The target is a methyltransferase from Panagrellus redivivus.

Target sequence: MICNAPVFKALKSFDVKEPTFPSVSTWIETFVEAECTSLERFEVTDAILSSFEIDKKIFLKFFKAQRDNFIFIFSLAFETDWYDFTKLLENLLGEHFECGEIDDSKQKKAVHVHFKTGMRWEYTLRNDLTSLHIP

Starting minibinder: HRSPRQEEALRRLDELIARGAARALELSTDERIEVVRRLRDLVLEISDSPDIKAQAELYRRSFSDSIASAKSNDEAAATLIMALKQFRLLADRS

Structure prediction before any mutation:
């Protein structure tokens, strides 16, 4: 009933500003439950370390369900502990995503991490998860 | 364990949730905020727990603020749907 609401079939953009309730993880789970596939953008504004505490299987399911131009953005509040941040990021993205240089000439499905310094990291699905299927 | 009065409040909560979900896209910002307020009030009737009651007020404030600041009608409606879900879960913890 709640997960069948029509809004989840057409939603294009969603923004979560930390500190938020419910958590980012709860929002992701809800979009998966609602079978939302329409998103072009999901942004976590002022992201903190706990913003990255998402089950990687649920995150992957959410990410893969979206359109080919979908961008998930973590815009950091900054001042993060580099070591703890790197571990959280590897836990969430390391298995199924690869980090690369942002190519502004292509709009492709990705996870972005935006630092307060202006530095940006881009994660895309590893080739085995985006392999061409040739009949 | 719930009294008959608390069981009636829970039934009213489920009715409000059903109507709120069905009308989430068509409601105005003020109407969505009023639904959130009524959700809080019903949880206050359902629960004897001071902690749950305090959380219900925090939920009301947070969801009302999020609905008021939503960047689009679709975001506000999605936020109301989340509020319906979260208030129901809070009632279940009572």
């Amino acid at each position: 009933m709640i997960c069948n609401a029509p809004v989840f079939k057409a939603l294009k953009s969603f923004d979560v500003k930390e500190p938020t309730f419910p958590s980012v993880s709860t929002w992701i789970e809800t979009f998966v439950e609602a079978e939302c596939t329409s998103l072009e953008r999901f942004e976590v504004t002022d992201a903190i370390l706990s913003s990255f505490e998402i089950d990687k299987k649920i995150f992957l399911k959410f990410f893969k369900a979206q359109r080919d131009n979908f961008i998930f953005i973590f815009s950091l509040a900054f001042e993060t502990d580099w070591y703890d941040f790197t571990k959280l990021l590897e836990n969430l993205l390391g298995e199924h995503f690869e980090c690369g240089e942002i190519d502004d000439s292509k709009q492709k499905k990705a996870v972005h991490v935006h630092f307060k310094t202006g530095m940006r990291w881009e994660y895309t699905l590893r080739n085995d998860l985006t392999s061409l299927h040739i009949p | 364990h719930r009294s008959p009065r608390q069981e009636e409040a829970l039934r009213r909560l489920d009715e409000l949730i059903a109507r709120g979900a069905a009308r989430a896209l068509e409601l105005s910002t003020d109407e969505r905020i009023e639904v959130v307020r009524r959700l809080r009030d019903l949880v206050l009737e359902i629960s004897d727990s001071p902690d749950i009651k305090a959380q219900a007020e925090l939920y009301r404030r947070s969801f009302s603020d999020s609905i008021a600041s939503a960047k689009s009608n679709d975001e506000a409606a999605a936020t109301l749907i989340m509020a319906l879900k979260q208030f129901r879960l809070l009632a279940d913890r009572s």

Every structure here is a prediction, and every statement about binding is drawn from those predictions rather than from measurement.

## Positions 63 and 77

What happens with tryptophan in place of the binder's Phe63 and glycine in place of Ala77? Phe63, on helix 3, rests on the target's Phe21 and Pro22, while Ala77, on helix 4, grazes its Val7.

The mutant underperforms the starting design in silico. Tryptophan additionally reaches the target's Trp27, but glycine tends to destabilize helices and may cancel any benefit. Neither mutation is isolated here.

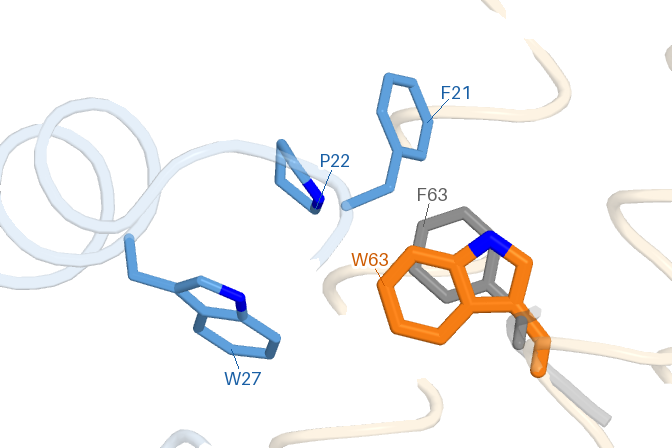
Tryptophan (orange) in place of Phe63 (gray), with the target's Phe21, Pro22 and Trp27 (blue). Here and below, any dashes link polar atoms that lie close in one sampled model; the text goes by what most predictions agree on, which may be fewer bonds.

## Arginine at 63

Can arginine work in place of Phe63, against the target's Phe21 and Pro22?

The modelled interface deteriorates. Arginine leaves both for the target's Trp27, and the binder's Gln86 loses them too. This nonpolar patch probably prefers a ring to a charge.

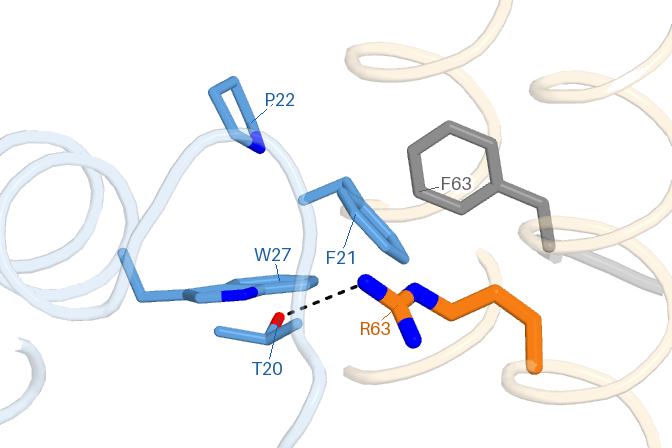
Arginine in place of Phe63, near the target's Phe21, Pro22 and Trp27.

## Positions 75 and 85

How about tyrosine in place of Glu75 and glutamate in place of Lys85? Both sit on helix 4, where Glu75 touches the target's Phe14 and Lys85 forms a salt bridge with its Glu33.

The pair is predicted to weaken binding severely. Tyrosine spreads across the target's Phe14, Asp15 and Val16, but the salt bridge disappears. The charge reversal is a plausible culprit, though either mutation could contribute.

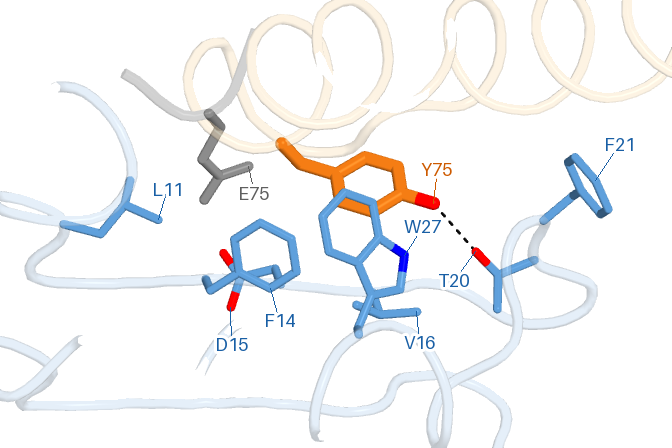
Tyrosine in place of Glu75, near the target's Phe14, Asp15 and Val16.

## Positions 12 and 63

What does alanine in place of Arg12 do alongside tryptophan in place of Phe63? Arg12, on helix 1, has no lasting target contact, while Phe63 meets the target's Phe21 and Pro22.

This mutant outperforms the starting design in silico and becomes the current lead. Trp63 again adds the target's Trp27, and the binder's Ala21 and Ala77 settle against the target's Ile2 and Val7, respectively. Ala12 stays out of contact, and the credit cannot be divided.

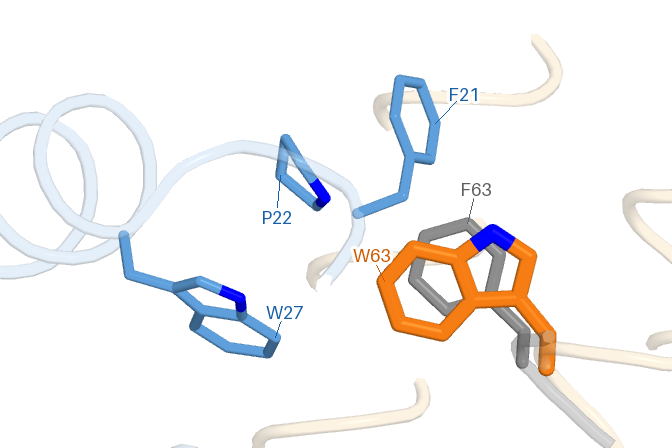
Tryptophan in place of Phe63, beside the target's Phe21, Pro22 and Trp27.

## Leucine at 81

Does leucine in place of Ile81 matter? This helix 4 residue nestles against the target's Ile2, Ala5 and Phe8.

The modelled interface deteriorates sharply. Leucine lets go of Ile2, and the new contacts from the binder's Ala21 and Ala77 vanish. The isomers are equally large, so branching probably determines the fit.

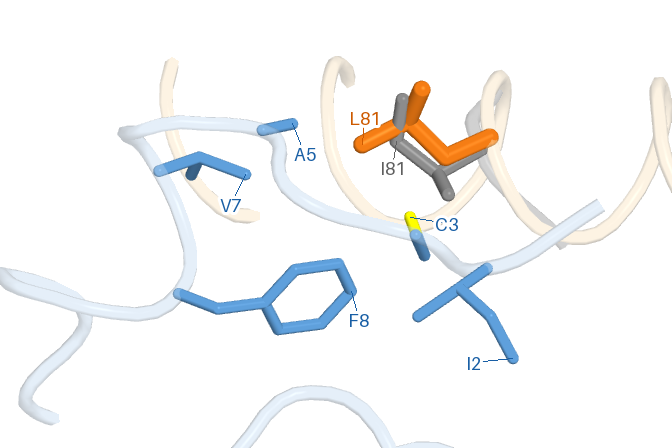
Leucine in place of Ile81, near the target's Ile2, Ala5 and Phe8.

## Phenylalanine at 55

What about phenylalanine in place of Gln55, a helix 3 residue with no steady hold on the target?

It is predicted to impair binding greatly. The ring finds no partner either, while the binder's Ala21 and Ala77 lose contacts and Lys85 loses a hydrogen bond to the target's Thr30. The cause appears indirect, and the contacts do not reveal it.

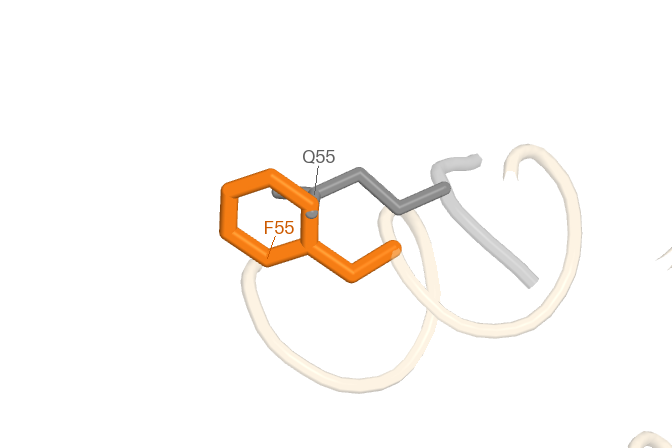
Phenylalanine in place of Gln55, with no target residue close enough to draw.

## Tryptophan at 79

How does tryptophan fare in place of Thr79, which only brushes the target's Phe14 and Trp27 from helix 4?

The modelled interface improves, making this the current lead. Trp79 lies against both aromatic residues, probably filling space that threonine leaves empty. The binder's Trp63 gives up Trp27 but gains a hydrogen bond to the target's Phe21 backbone, and Glu75 gains one to the Asp15 backbone.

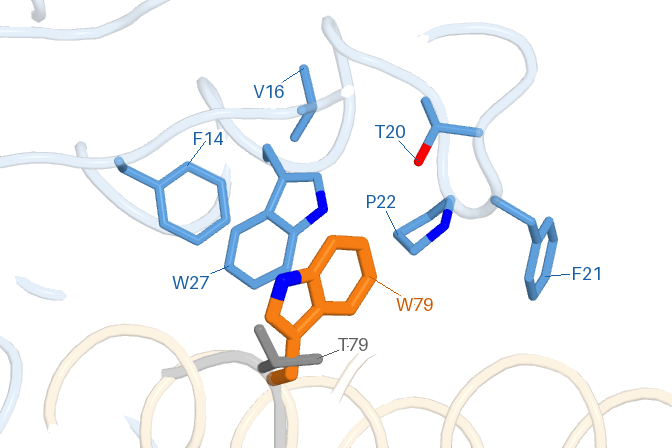
Tryptophan in place of Thr79, near the target's Phe14 and Trp27.

## Positions 71 and 86

What follows from arginine in place of Lys71 and asparagine in place of Gln86? Lys71, in a loop, forms a salt bridge with the target's Asp15, while Gln86, on helix 4, skims its Pro22 and Thr26.

The mutant underperforms the current lead in silico. Arginine preserves the bridge, but the shorter asparagine loses touch, and the binder's Met82 slips off the target's Thr26. Lost reach may matter, though neither mutation is tested alone.

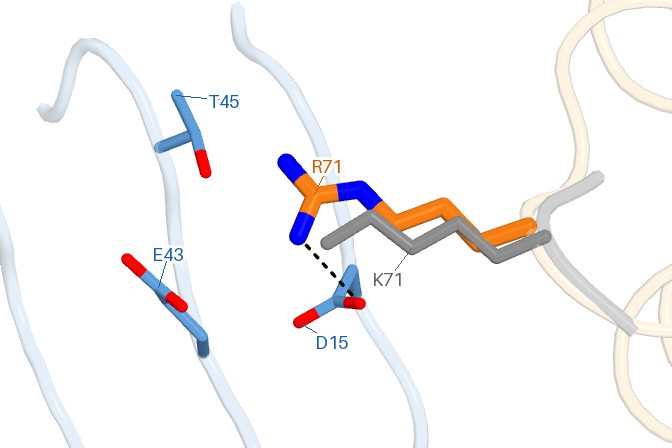
Arginine in place of Lys71, with the target's Asp15, Glu43 and Thr45.

## Glutamine at 25

Is there room for glutamine in place of Leu25, which covers the target's Pro6 and Val7 from helix 1?

Predicted binding barely changes, so the current lead stays. Glutamine drops Pro6 but keeps Val7 and hydrogen bonds to its backbone, perhaps an even trade.

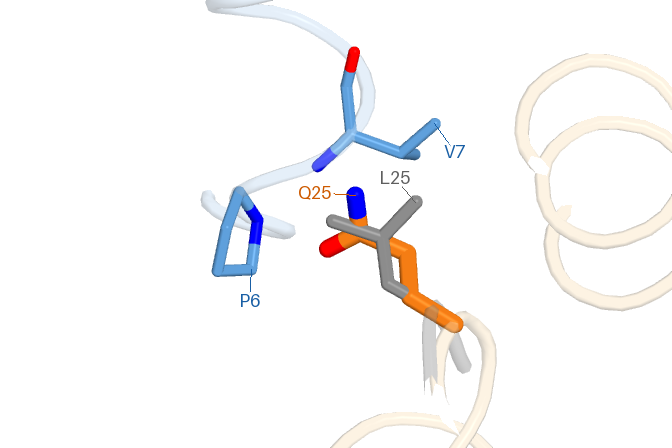
Glutamine in place of Leu25, beside the target's Pro6 and Val7.

## Serine at 77

What is the effect of serine in place of Ala77, which now sits against the target's Val7?

Predicted binding weakens dramatically. Serine still touches Val7, and only the contact between the binder's Met82 and the target's Thr26 disappears. That hardly explains the size of the drop, but a hydroxyl may suit this greasy spot poorly, and serine favors helices less than alanine does.

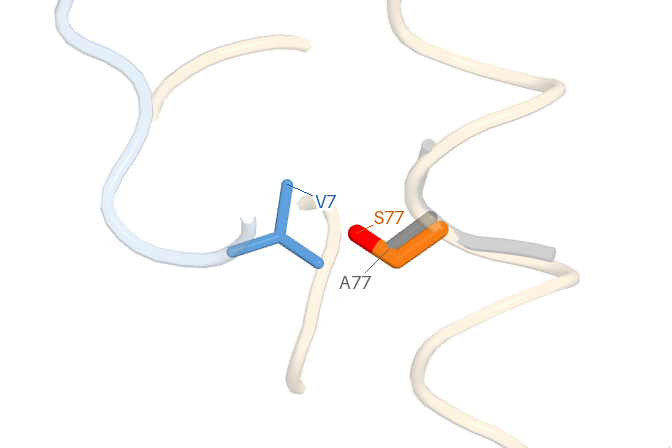
Serine in place of Ala77, beside the target's Val7.

## Valine at 79

Can valine serve in place of Trp79, against the target's Phe14 and Trp27?

The mutation is predicted to impair binding. Valine reaches only Phe14, and the backbone hydrogen bonds that arrived with Trp79 disappear. Being hydrophobic seems insufficient without the size.

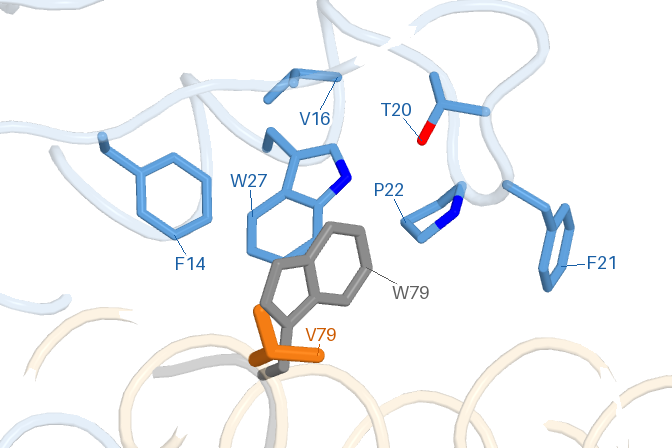
Valine in place of Trp79, near the target's Phe14 and Trp27.

## Tyrosine at 75

What does tyrosine in place of Glu75 do alone? Glu75 touches the target's Ser13 and Phe14 and hydrogen bonds to the Asp15 backbone, despite lying near that residue's negative charge.

The mutant underperforms in silico. Tyrosine keeps those contacts, removes the repulsion and adds a hydrogen bond to Asp15, so local chemistry does not explain the result. The binder's Trp63 does lose its backbone hydrogen bond.

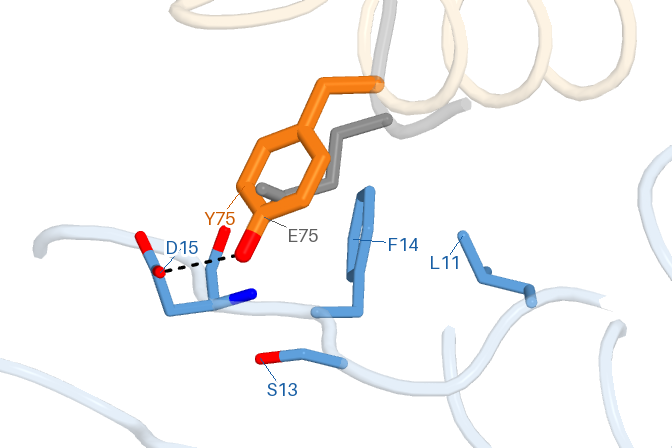
Tyrosine in place of Glu75, with the target's Ser13, Phe14 and Asp15.

## Phenylalanine at 63

What happens with phenylalanine in place of Trp63, restoring the starting residue? Trp63 rests on the target's Phe21 and Pro22 and hydrogen bonds to the Phe21 backbone.

The reversal is predicted to strengthen binding and becomes the current lead. Phenylalanine keeps the packing without the hydrogen bond, and the binder's Ile81 regains the target's Ile2. With Trp79 already covering the target's Trp27, the smaller ring may fit more comfortably.

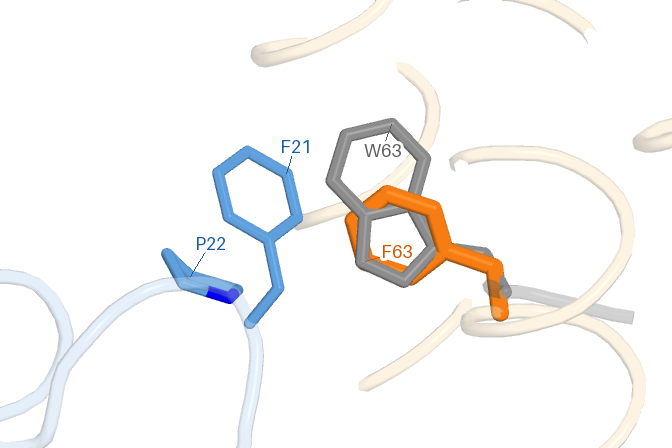
Phenylalanine in place of Trp63, against the target's Phe21 and Pro22.

## Asparagine at 79

How about asparagine in place of Trp79, which now spans the target's Phe14, Val16 and Trp27?

The modelled interface deteriorates badly. Asparagine retains only Trp27, which the binder's Ala78 no longer touches. A small polar group probably leaves this hydrophobic surface poorly covered.

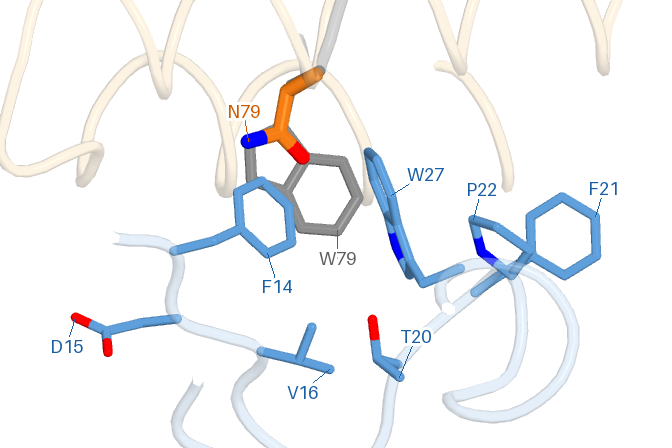
Asparagine in place of Trp79, near the target's Phe14, Val16 and Trp27.

## Arginine at 86

Does arginine in place of Gln86, now leaning on the target's Phe21, make a difference?

The mutant performs about the same in silico and is not kept. Arginine only grazes the target's Phe21 and Thr26, suggesting a peripheral position that tolerates long polar side chains.

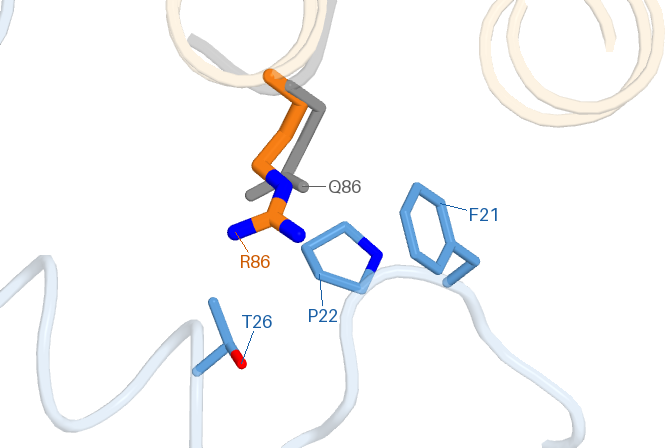
Arginine in place of Gln86, near the target's Phe21, Pro22 and Thr26.

## Valine at 78

What about valine in place of Ala78, which meets the target's Trp27 from helix 4?

Predicted binding holds level, and alanine stays. Valine adds the target's Val7, Phe8, Leu11 and Phe14, but crowding or its lower helix propensity may offset the extra packing.

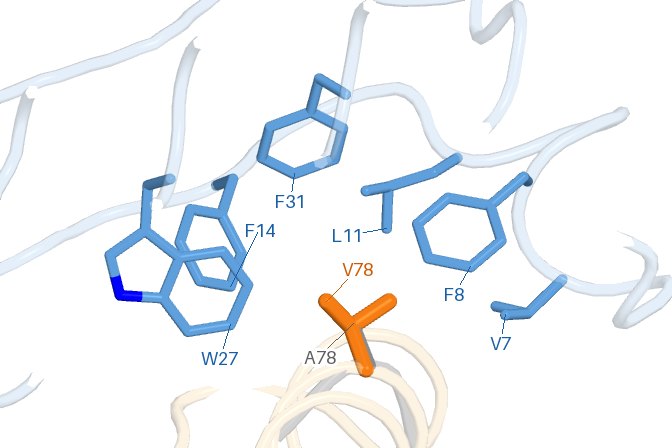
Valine in place of Ala78, among the target's Val7, Phe8, Leu11, Phe14 and Trp27.

## Phenylalanine at 78

And phenylalanine in place of Ala78, facing the same target Trp27?

This is predicted to impair binding drastically. The binder no longer has a reliable modelled position on the target, so new contacts cannot be read. The ring is probably too large for the space.

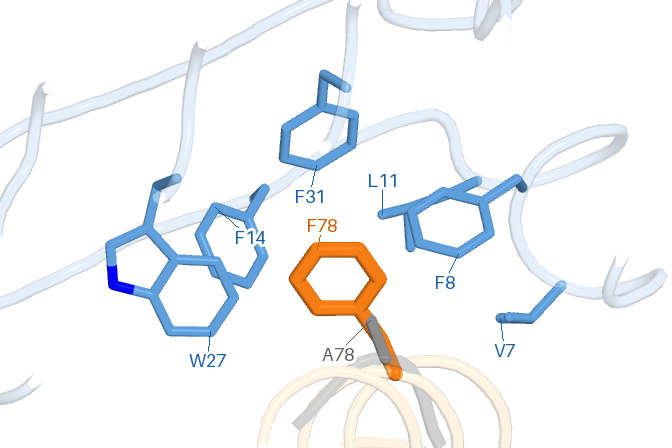
Phenylalanine in place of Ala78, with the target's Phe8, Phe14 and Trp27.

## Positions 59 and 79

How do isoleucine in place of Tyr59 and methionine in place of Trp79 fare together? Tyr59, on helix 3, contacts the target's Phe21, while Trp79 covers its Phe14, Val16 and Trp27.

The pair underperforms the current lead in silico. Isoleucine keeps Phe21, but methionine misses Val16. That fits a preference for a broad ring at 79, although isoleucine may share the blame.

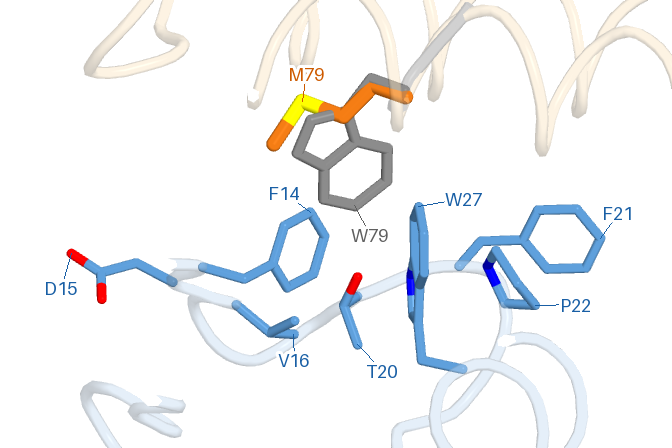
Methionine in place of Trp79, near the target's Phe14, Val16 and Trp27.

## Positions 25 and 59

What comes of phenylalanine in place of Leu25 and asparagine in place of Tyr59? Leu25 touches the target's Pro6 and Val7, and Tyr59 its Phe21.

The modelled interface is about as good as before, and neither mutation is kept. Both new residues retain the old partners, suggesting tolerant positions, though opposing effects could cancel.

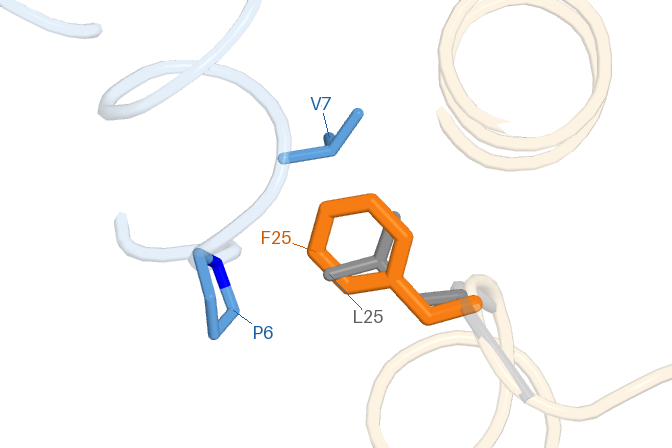
Phenylalanine in place of Leu25, beside the target's Pro6 and Val7.

## What the predictions favor

The best design carries alanine in place of Arg12 and tryptophan in place of Thr79. It far outperforms the starting design in silico, with a confidently predicted interface.

Final sequence: HRSPRQEEALRALDELIARGAARALELSTDERIEVVRRLRDLVLEISDSPDIKAQAELYRRSFSDSIASAKSNDEAAAWLIMALKQFRLLADRS

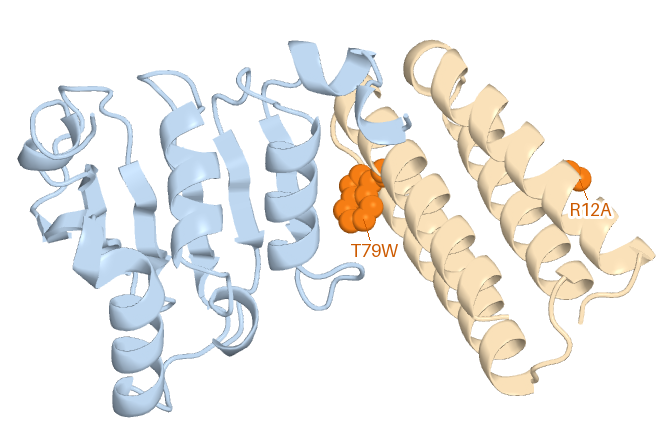
The final complex, with the target pale blue, the binder pale orange and the changed side chains as orange spheres.

The predictions favor a closely fitted, hydrophobic helix 4. It needs tryptophan at 79 across the target's Phe14, Val16 and Trp27, isoleucine at 81 against Ile2, Ala5 and Phe8, alanine at 77 beside Val7, and a small residue at 78. The binder's Met82, never varied, covers the target's Pro22, Thr26, Trp27 and Thr30. On helix 3, phenylalanine at 63 suits the target's Phe21 and Pro22 once Trp79 is present.

Around this core, the favored design keeps Glu75 and the salt bridges from Lys71 and Lys85 to the target's Asp15 and Glu33, though neither lysine is tested alone. Binder positions 25, 59 and 86 look more forgiving. The models argue against smaller residues at 79, leucine at 81, serine at 77, arginine at 63, tyrosine at 75, and phenylalanine at 55 or 78.